Our starting design is a 66-residue minibinder with β-strands, loops and a helix, and it has no settled way of sitting on its target. That target is a leucine-rich repeat-containing N-terminal plant-type domain-containing protein from Heracleum sosnowskyi, or possibly one domain of it. Every structure and binding effect here comes from computation, not experiment.

Here is the target: MASVSCIIIYTLLLVSSSSSSLESEREREALVRTGWWGNQIPFDAPNKQQHCSWSGIGCSEEGRVVSIICEYSIVDELGKLNFSSFPYLETLDLSYCGLNGSIPYQIGMLSKLNYLSFRGNYLTGELPFSFGNLTQLKTLDLSSNYLTIGNELEKLNFSSFPYLETLGLSYCT

And here is the starting design: NDDDKKLELYVQFVPDPDDDDEDDEDKKLFRLRYKINGEKDFKLTKPMTRKQLSDEVLKIAKEAMQ

Here is the predicted structure of the unmutated complex.
């Protein structure tokens, strides 16, 4: 009787651990490809979840990236960060990072995001339509950029953001 | 260059300490604080519901595009 229950529990733990490890490695690879944390990568070899100790990177107890914060000037295109690799991201704070380019459509894949700031960068273009997918946001700050007003503003339906308490926008011509 | 900006807009939740139904998102109130066309001073709206925000932001944005 007890042996069957132990086998089932053991099997479930093994499957969960394997799946979580693969997804955590995809998150690490996405961060490495940006080059934005290059000064924190150990010379001799990475191990699993070493990125969770990098300055500005926060992980859950399961080792998934839940927070990305810029602590250094980056001076690069925002689109180098592959947002689709971070399904559990809750905080993205890239304020005053010297980022340029447009905001990628894939930003809308961050469905658990509750804090987003790109304040004080050089972002251009219009807001992607996919911002409406970010239904968990409490704070959205896109101010002090070079974004342009487009038709997508009609699609920022604030009924889609039931938790939003602060919003910063600035638009240029 | 601040003279090129068309719209700066901020939304903030207006807490009501007497509201015992804080889970009803339709009852939460918000204010808009905004500047159009590089004006020096922010304008401040009266409190409004989340449903009203969408219409007011769009109205302000259309004003800024003129």

Each mutant is built on the best design so far, the current lead, and compared with it. Residues numbered up to 66 will always be the binder's, and those above 100 the target's.

Against the target, L9F makes for an essentially unchanged binder in the prediction. An aromatic ring replaces leucine in the binder's first strand, but neither version finds a reliable placement, so we have no contacts to compare.

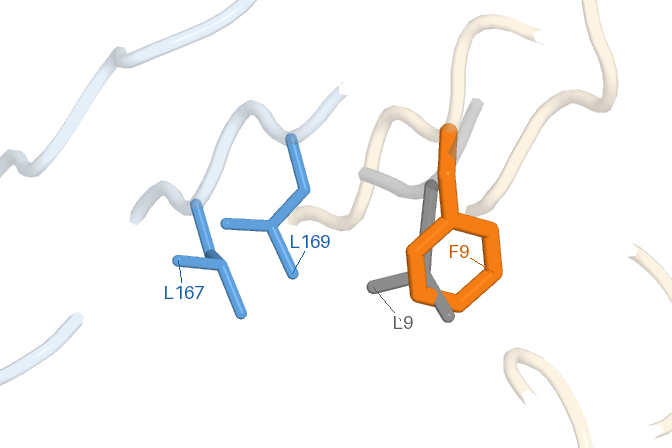
L9F near target Leu167 and Leu169, with the old side chain gray, the new one orange and target residues blue. Each close-up shows one of several predicted models, with close polar atoms joined by dashes; the text counts only contacts that most of the models share.

Think of K5R as a neutral mutation for predicted binding. This loop position keeps its positive charge, and the binder's placement stays uncertain.

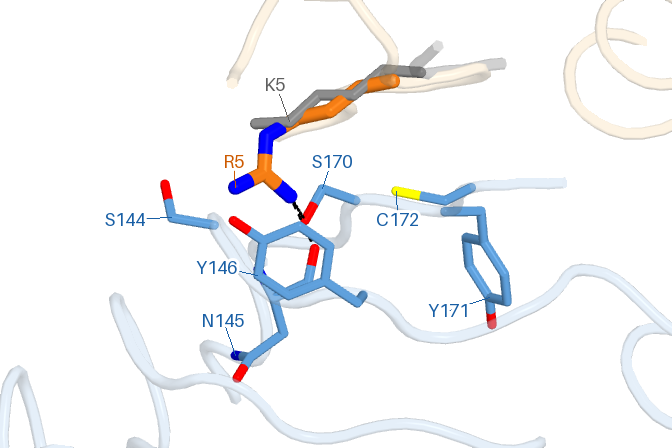
K5R, with target residues including Tyr146, Ser170 and Tyr171.

Introducing E25R and K51Q is expected to leave binding about where it is. One reverses a charge in a loop and the other removes a charge from the helix, yet the binder still does not settle.

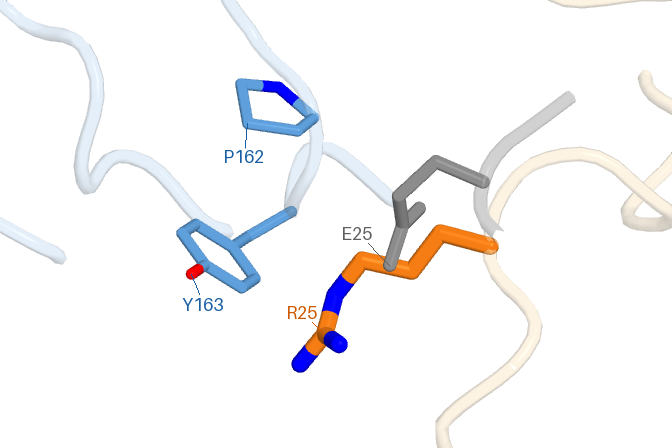
E25R beside target Pro162 and Tyr163.

The binder is changed by S54V, and what follows for predicted binding is impairment. Valine branches close to the backbone, which helices tend to dislike. That may be the cost, but we have no trustworthy contacts to explain it.

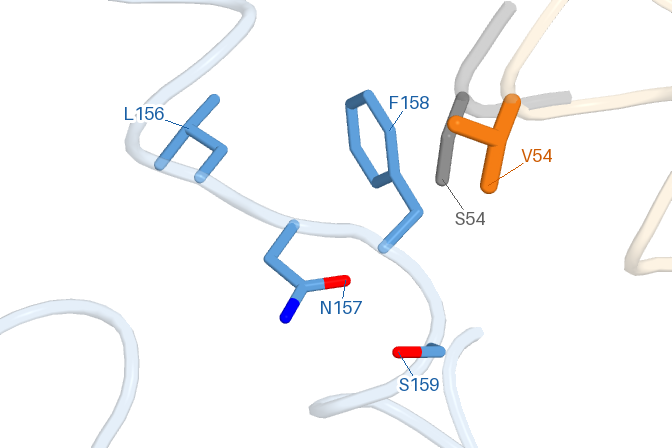
S54V with target Leu156, Asn157, Phe158 and Ser159.

L7N together with S54R makes for a binder predicted to be about the same. The first strand loses a hydrophobic side chain and the helix gains a long, charged one. No definite interface emerges, and the starting design remains the current lead.

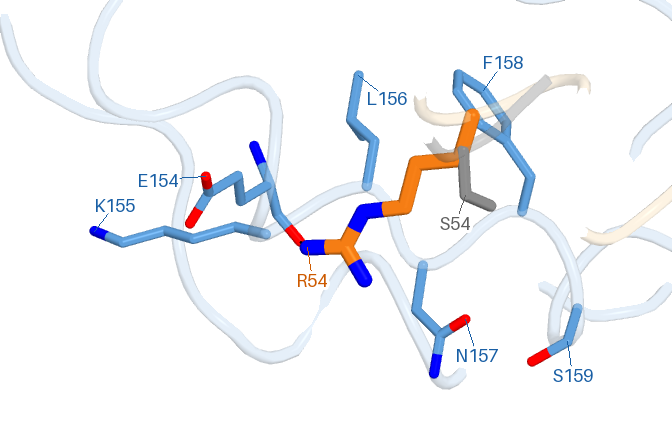
S54R with the target stretch from Glu154 to Ser159.

Think of A61Q as an upgrade to predicted binding. The binder now takes a defined position, with Gln61 on its helix brushing target Leu153, Leu156, Leu169 and Tyr171. Its first strand pairs with a target strand through backbone hydrogen bonds, Leu7 to Tyr171, Leu9 to Leu169 and Phe13 to Glu165. Glutamine may reach across a gap that alanine leaves open, though such light contacts hardly explain the whole change. This mutant becomes the current lead.

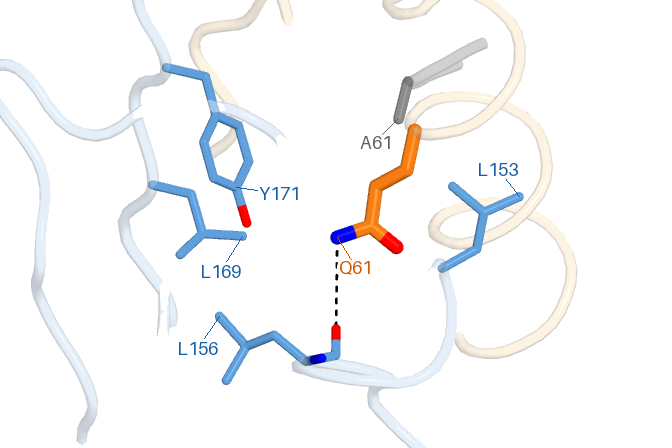
A61Q among target Leu153, Leu156, Leu169 and Tyr171.

Introducing L7F and Q12R is predicted to lower binding sharply. In the current lead, Leu7 lies against target Tyr171 as well as bonding to its backbone, while Gln12 only grazes Glu165. The mutant loses its defined position altogether. Perhaps the larger ring crowds the paired strands, but we cannot separate the two mutations.

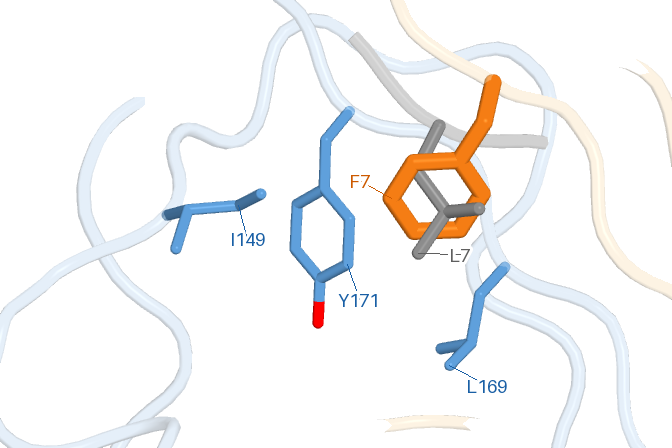
L7F near target Ile149, Leu169 and Tyr171.

Change the binder by L9P, and what follows for computed binding is severe impairment. Leu9 rests on target Leu167 and makes a backbone hydrogen bond with Leu169, whereas the mutant cannot be placed reliably. Proline has no backbone NH to donate and fits poorly within a strand, so it probably breaks the pairing.

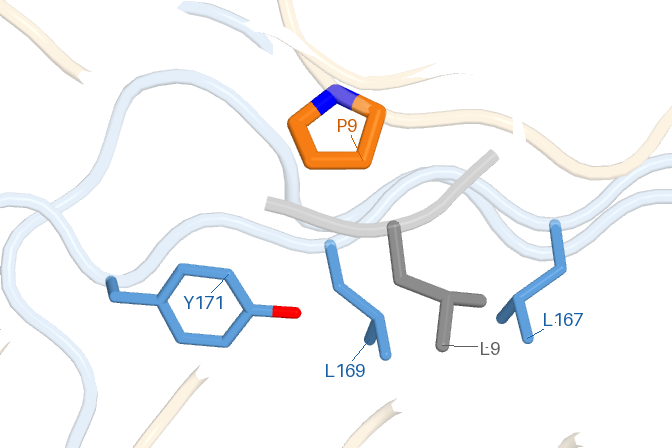
L9P with target Leu167, Leu169 and Tyr171.

Against the target, F13Y with L53W makes for a better binder, as modelled. Leu53 on the helix contacts target Phe158, and tryptophan extends that reach to Leu164 and Leu167. Tyr13 keeps the backbone bond to Glu165 but no longer lies against it. Elsewhere, Val57 gains contact with Phe158 while Arg50 loses it, Leu9 leaves Leu167, Ser54 loses its hydrogen bond to Asn157, and Glu25 nears the like-charged Glu165. Wider hydrophobic coverage may outweigh those costs, though neither mutation is tested alone. Both go into the current lead.

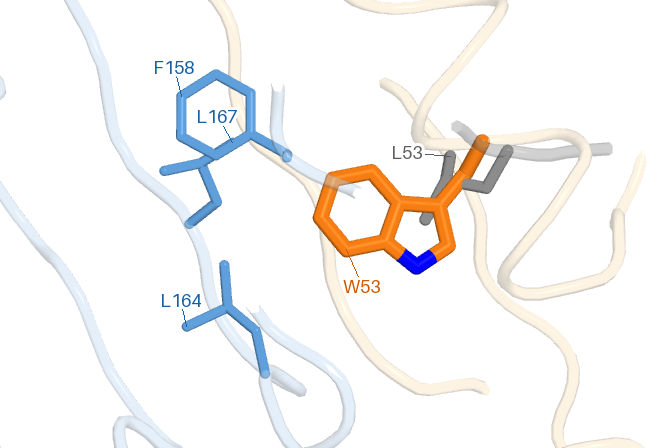
L53W with target Phe158, Leu164 and Leu167.

Think of F30L as a major downgrade to predicted binding. Phe30, on the binder's second strand, leans against target Glu165, and with leucine there the binder has no dependable placement. Leucine is hydrophobic too, so the ring's size or flat shape seems to matter, perhaps also in supporting the binder's own fold.

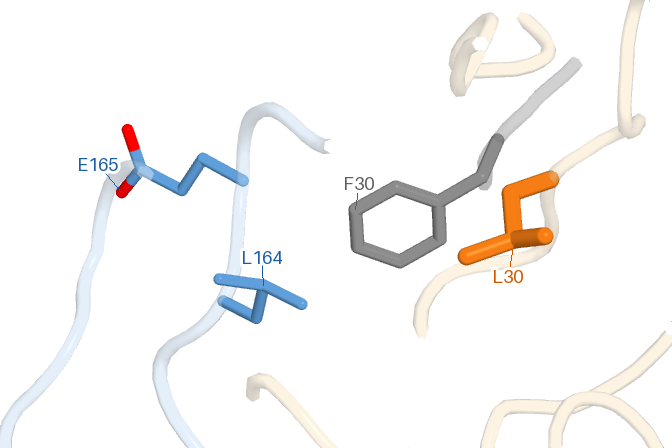
F30L near target Leu164 and Glu165.

Introducing F30L together with M65A is expected to lower binding greatly. Besides Phe30's contact with Glu165, this alters the helix where Met65 meets target Ile149. Again the binder fails to settle. Since F30L does that by itself, we learn little about Met65.

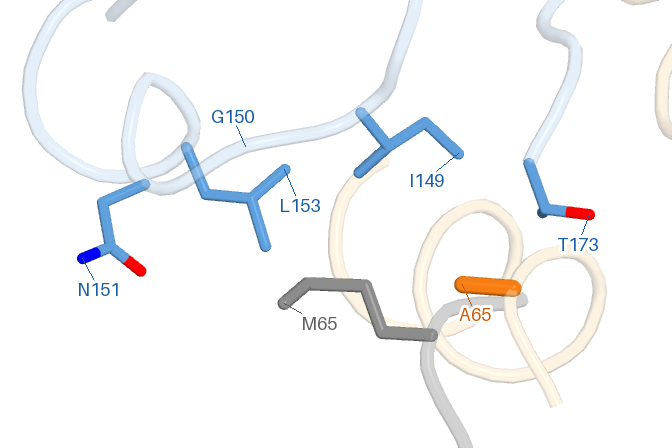
M65A, with target residues including Ile149, Leu153 and Thr173.

The binder is changed by V11A and Q12F, and predicted binding is impaired. Ala11 keeps valine's backbone bond and contact with target Leu167, and Phe12, like glutamine, only skims Glu165. Ser54 gains hydrogen bonds to Asn157 and the Ser159 backbone, but Trp53 comes off Phe158. Thinner hydrophobic packing could be the reason, with either mutation responsible.

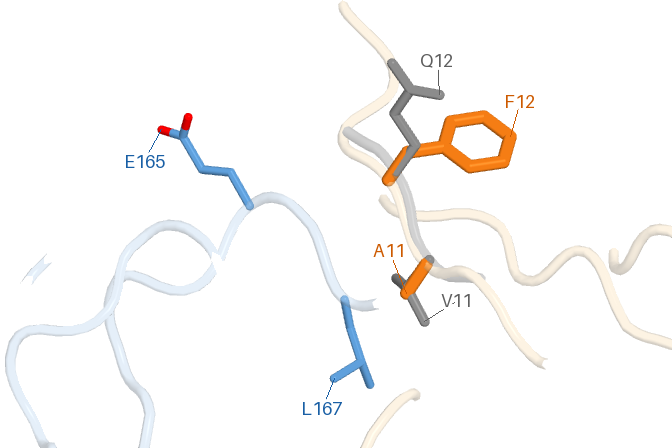
V11A and Q12F beside target Glu165 and Leu167.

W53A with S54G makes for a better binder in the computation. Ala53 retains target Phe158 while giving up Leu164 and Leu167. Where Ser54 sits against Phe158 and Ser159, glycine just brushes them and Asn157. But look at the rest of the binder: Val11, Phe30 and Arg50 all gain contact with Phe158. The smaller side chains plausibly let it close around that ring, although we cannot divide the credit between them. We carry both forward into the current lead.

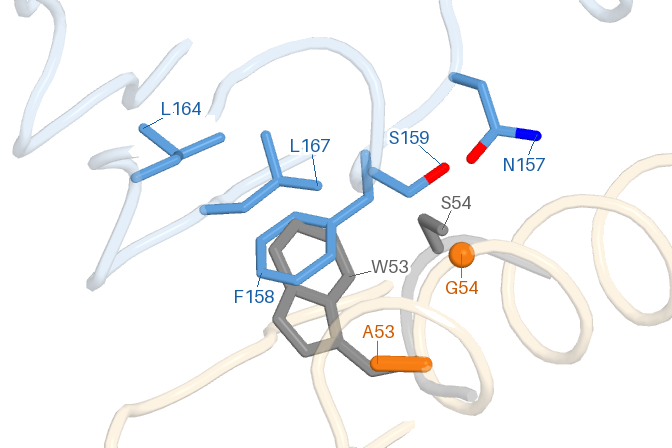
W53A and S54G with target Asn157, Phe158, Ser159, Leu164 and Leu167.

Think of K6F plus K62R as neutral for predicted binding. Phe6 keeps lysine's backbone bond to target Tyr171 and its contact with Thr173, and adds packing against Ile149, Tyr171 and Cys172. Arg62 preserves the salt bridge to Glu154 but loses lysine's packing there. The added contacts bring no clear gain, so the current lead stands.

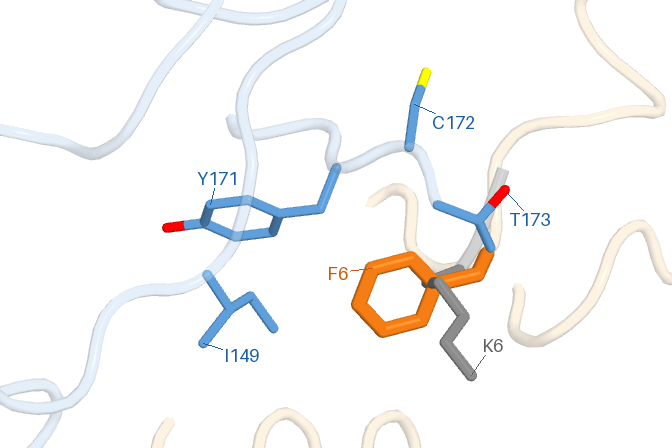
K6F with target Ile149, Tyr171, Cys172 and Thr173.

Introducing F30V is predicted to lower binding steeply. Phe30 now rests against target Phe158, whereas valine makes no consistent contact and the whole binder shifts. Lys6 loses its hold on Tyr171 and Thr173, and Tyr10 leaves Ser143. New contacts, Glu8 with Ser170, Tyr10 with Thr166 and Tyr13 with Leu164, do not compensate. As with leucine, a smaller aliphatic side chain seems unable to stand in for the ring.

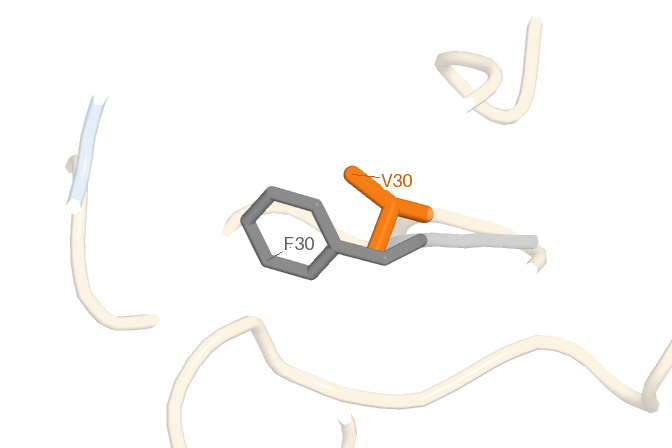
F30V, with the old binder laid onto the new pose and no target residue near enough to draw.

The binder is changed by Y10F and K62R, with no net effect on modelled binding. Phe10 covers target Ser143 and Gly168 just as tyrosine does, suggesting the hydroxyl is dispensable. Arg62 here loses Glu154 and only grazes Leu153, so that salt bridge may contribute little.

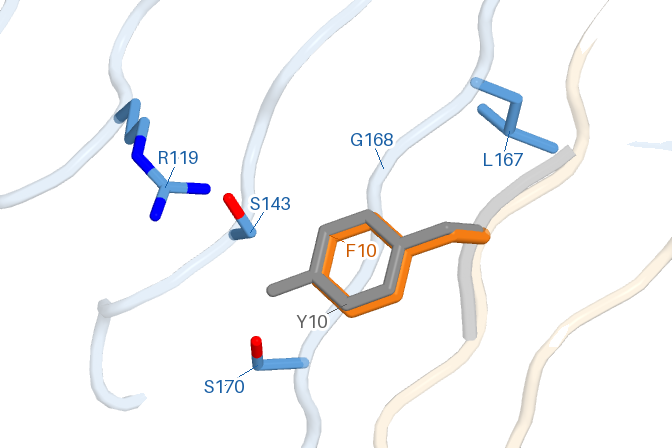
Y10F, with target residues including Arg119, Ser143 and Gly168.

Against the target, K62R alone makes for a binder predicted to be essentially unchanged. Arginine keeps the charge and the salt bridge to Glu154, though not lysine's packing against it. Binder Glu25 is also no longer close to target Glu165, with no evident benefit.

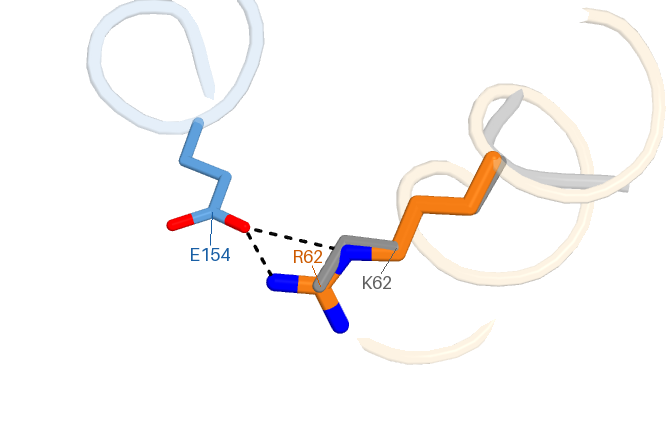
K62R beside target Glu154.

Think of K6F with D23K as a neutral pair for computed binding. Phe6 retains the Tyr171 backbone bond and the Thr173 contact, and adds target Ile149 and Cys172. Loop position 23 has no lasting contact with either charge. It appears that the backbone matters more than the side chain at position 6.

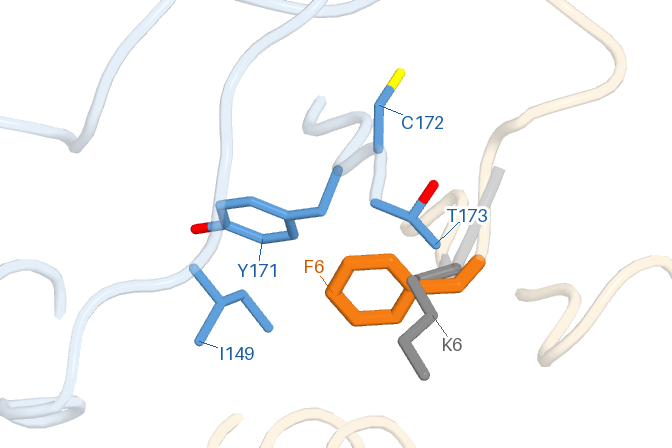
K6F near target Ile149 and the stretch from Tyr171 to Thr173.

Introducing V11T and F30L is expected to lower binding substantially. Thr11 keeps valine's contacts with target Phe158 and Leu167, and even adds a hydrogen bond to the Leu167 backbone. Leu30, however, scarcely reaches Phe158. Glu25 and Arg50 lose Tyr163, Tyr13 trades its backbone pairing with Glu165 for a different hydrogen bond, and Glu8 picks up Ser170. Its earlier showing makes F30L the likely cause, though a polar threonine beside Phe158 could contribute.

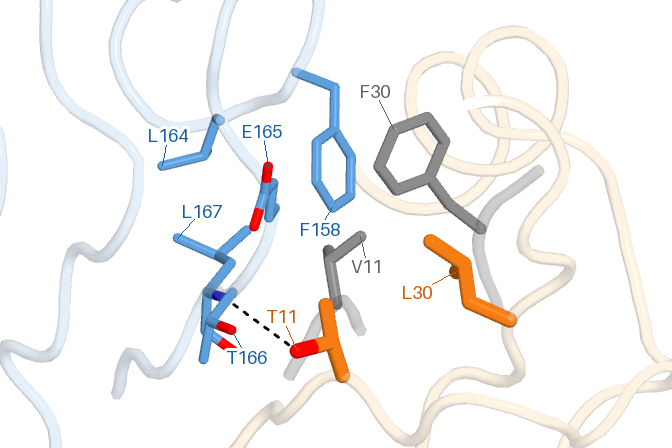
V11T and F30L with target Phe158 and the stretch from Leu164 to Leu167.

So the best design overall carries F13Y, L53A, S54G and A61Q, with position 53 reaching alanine by way of tryptophan. It is predicted to bind far better than the start, through a confidently modelled interface.

Here is its sequence: NDDDKKLELYVQYVPDPDDDDEDDEDKKLFRLRYKINGEKDFKLTKPMTRKQAGDEVLKIQKEAMQ

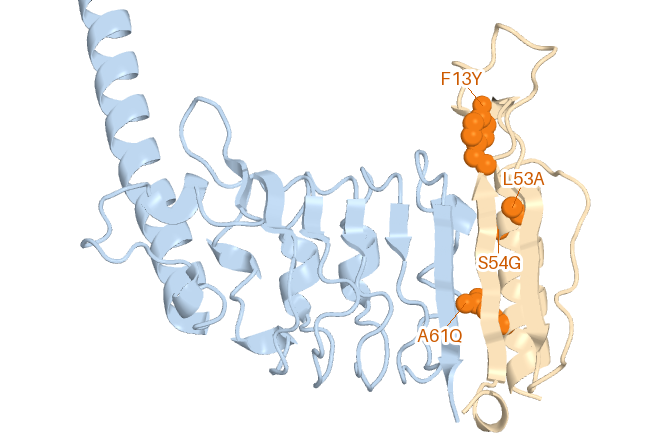
The final complex, with the target pale blue, the binder pale orange and side chains that differ from the start as orange spheres.

What does this target want from a binder? The predictions favor, first, a strand that pairs with the target's backbone from Glu165 to Thr173, through binder positions 4, 6, 7, 9, 11 and 13. Hydrophobic side chains accompany that pairing, Leu7 against Tyr171 and Val11 against Leu167, while either tyrosine or phenylalanine serves at position 10.

Second, they favor a snug enclosure for target Phe158, made by Val11, Phe30, Arg50, Ala53 and Val57. Position 30 appears to need its aromatic ring, and positions 53 and 54 do best as a small pair. Arg50 also hydrogen-bonds to the backbone of target Phe161, Pro162 and Leu164. Farther along the helix, glutamine is favored over alanine at 61, beside Leu153, with Leu58 and Met65 extending the contact and either lysine or arginine acceptable at 62.

The predictions argue against proline in the pairing strand and against smaller aliphatic residues at 30, and more tentatively against valine at 54 and the paired changes at 7 and 12 or 11 and 12. Extra contacts at the edge earn little, and the favored design keeps the strands paired while leaving room to close around Phe158.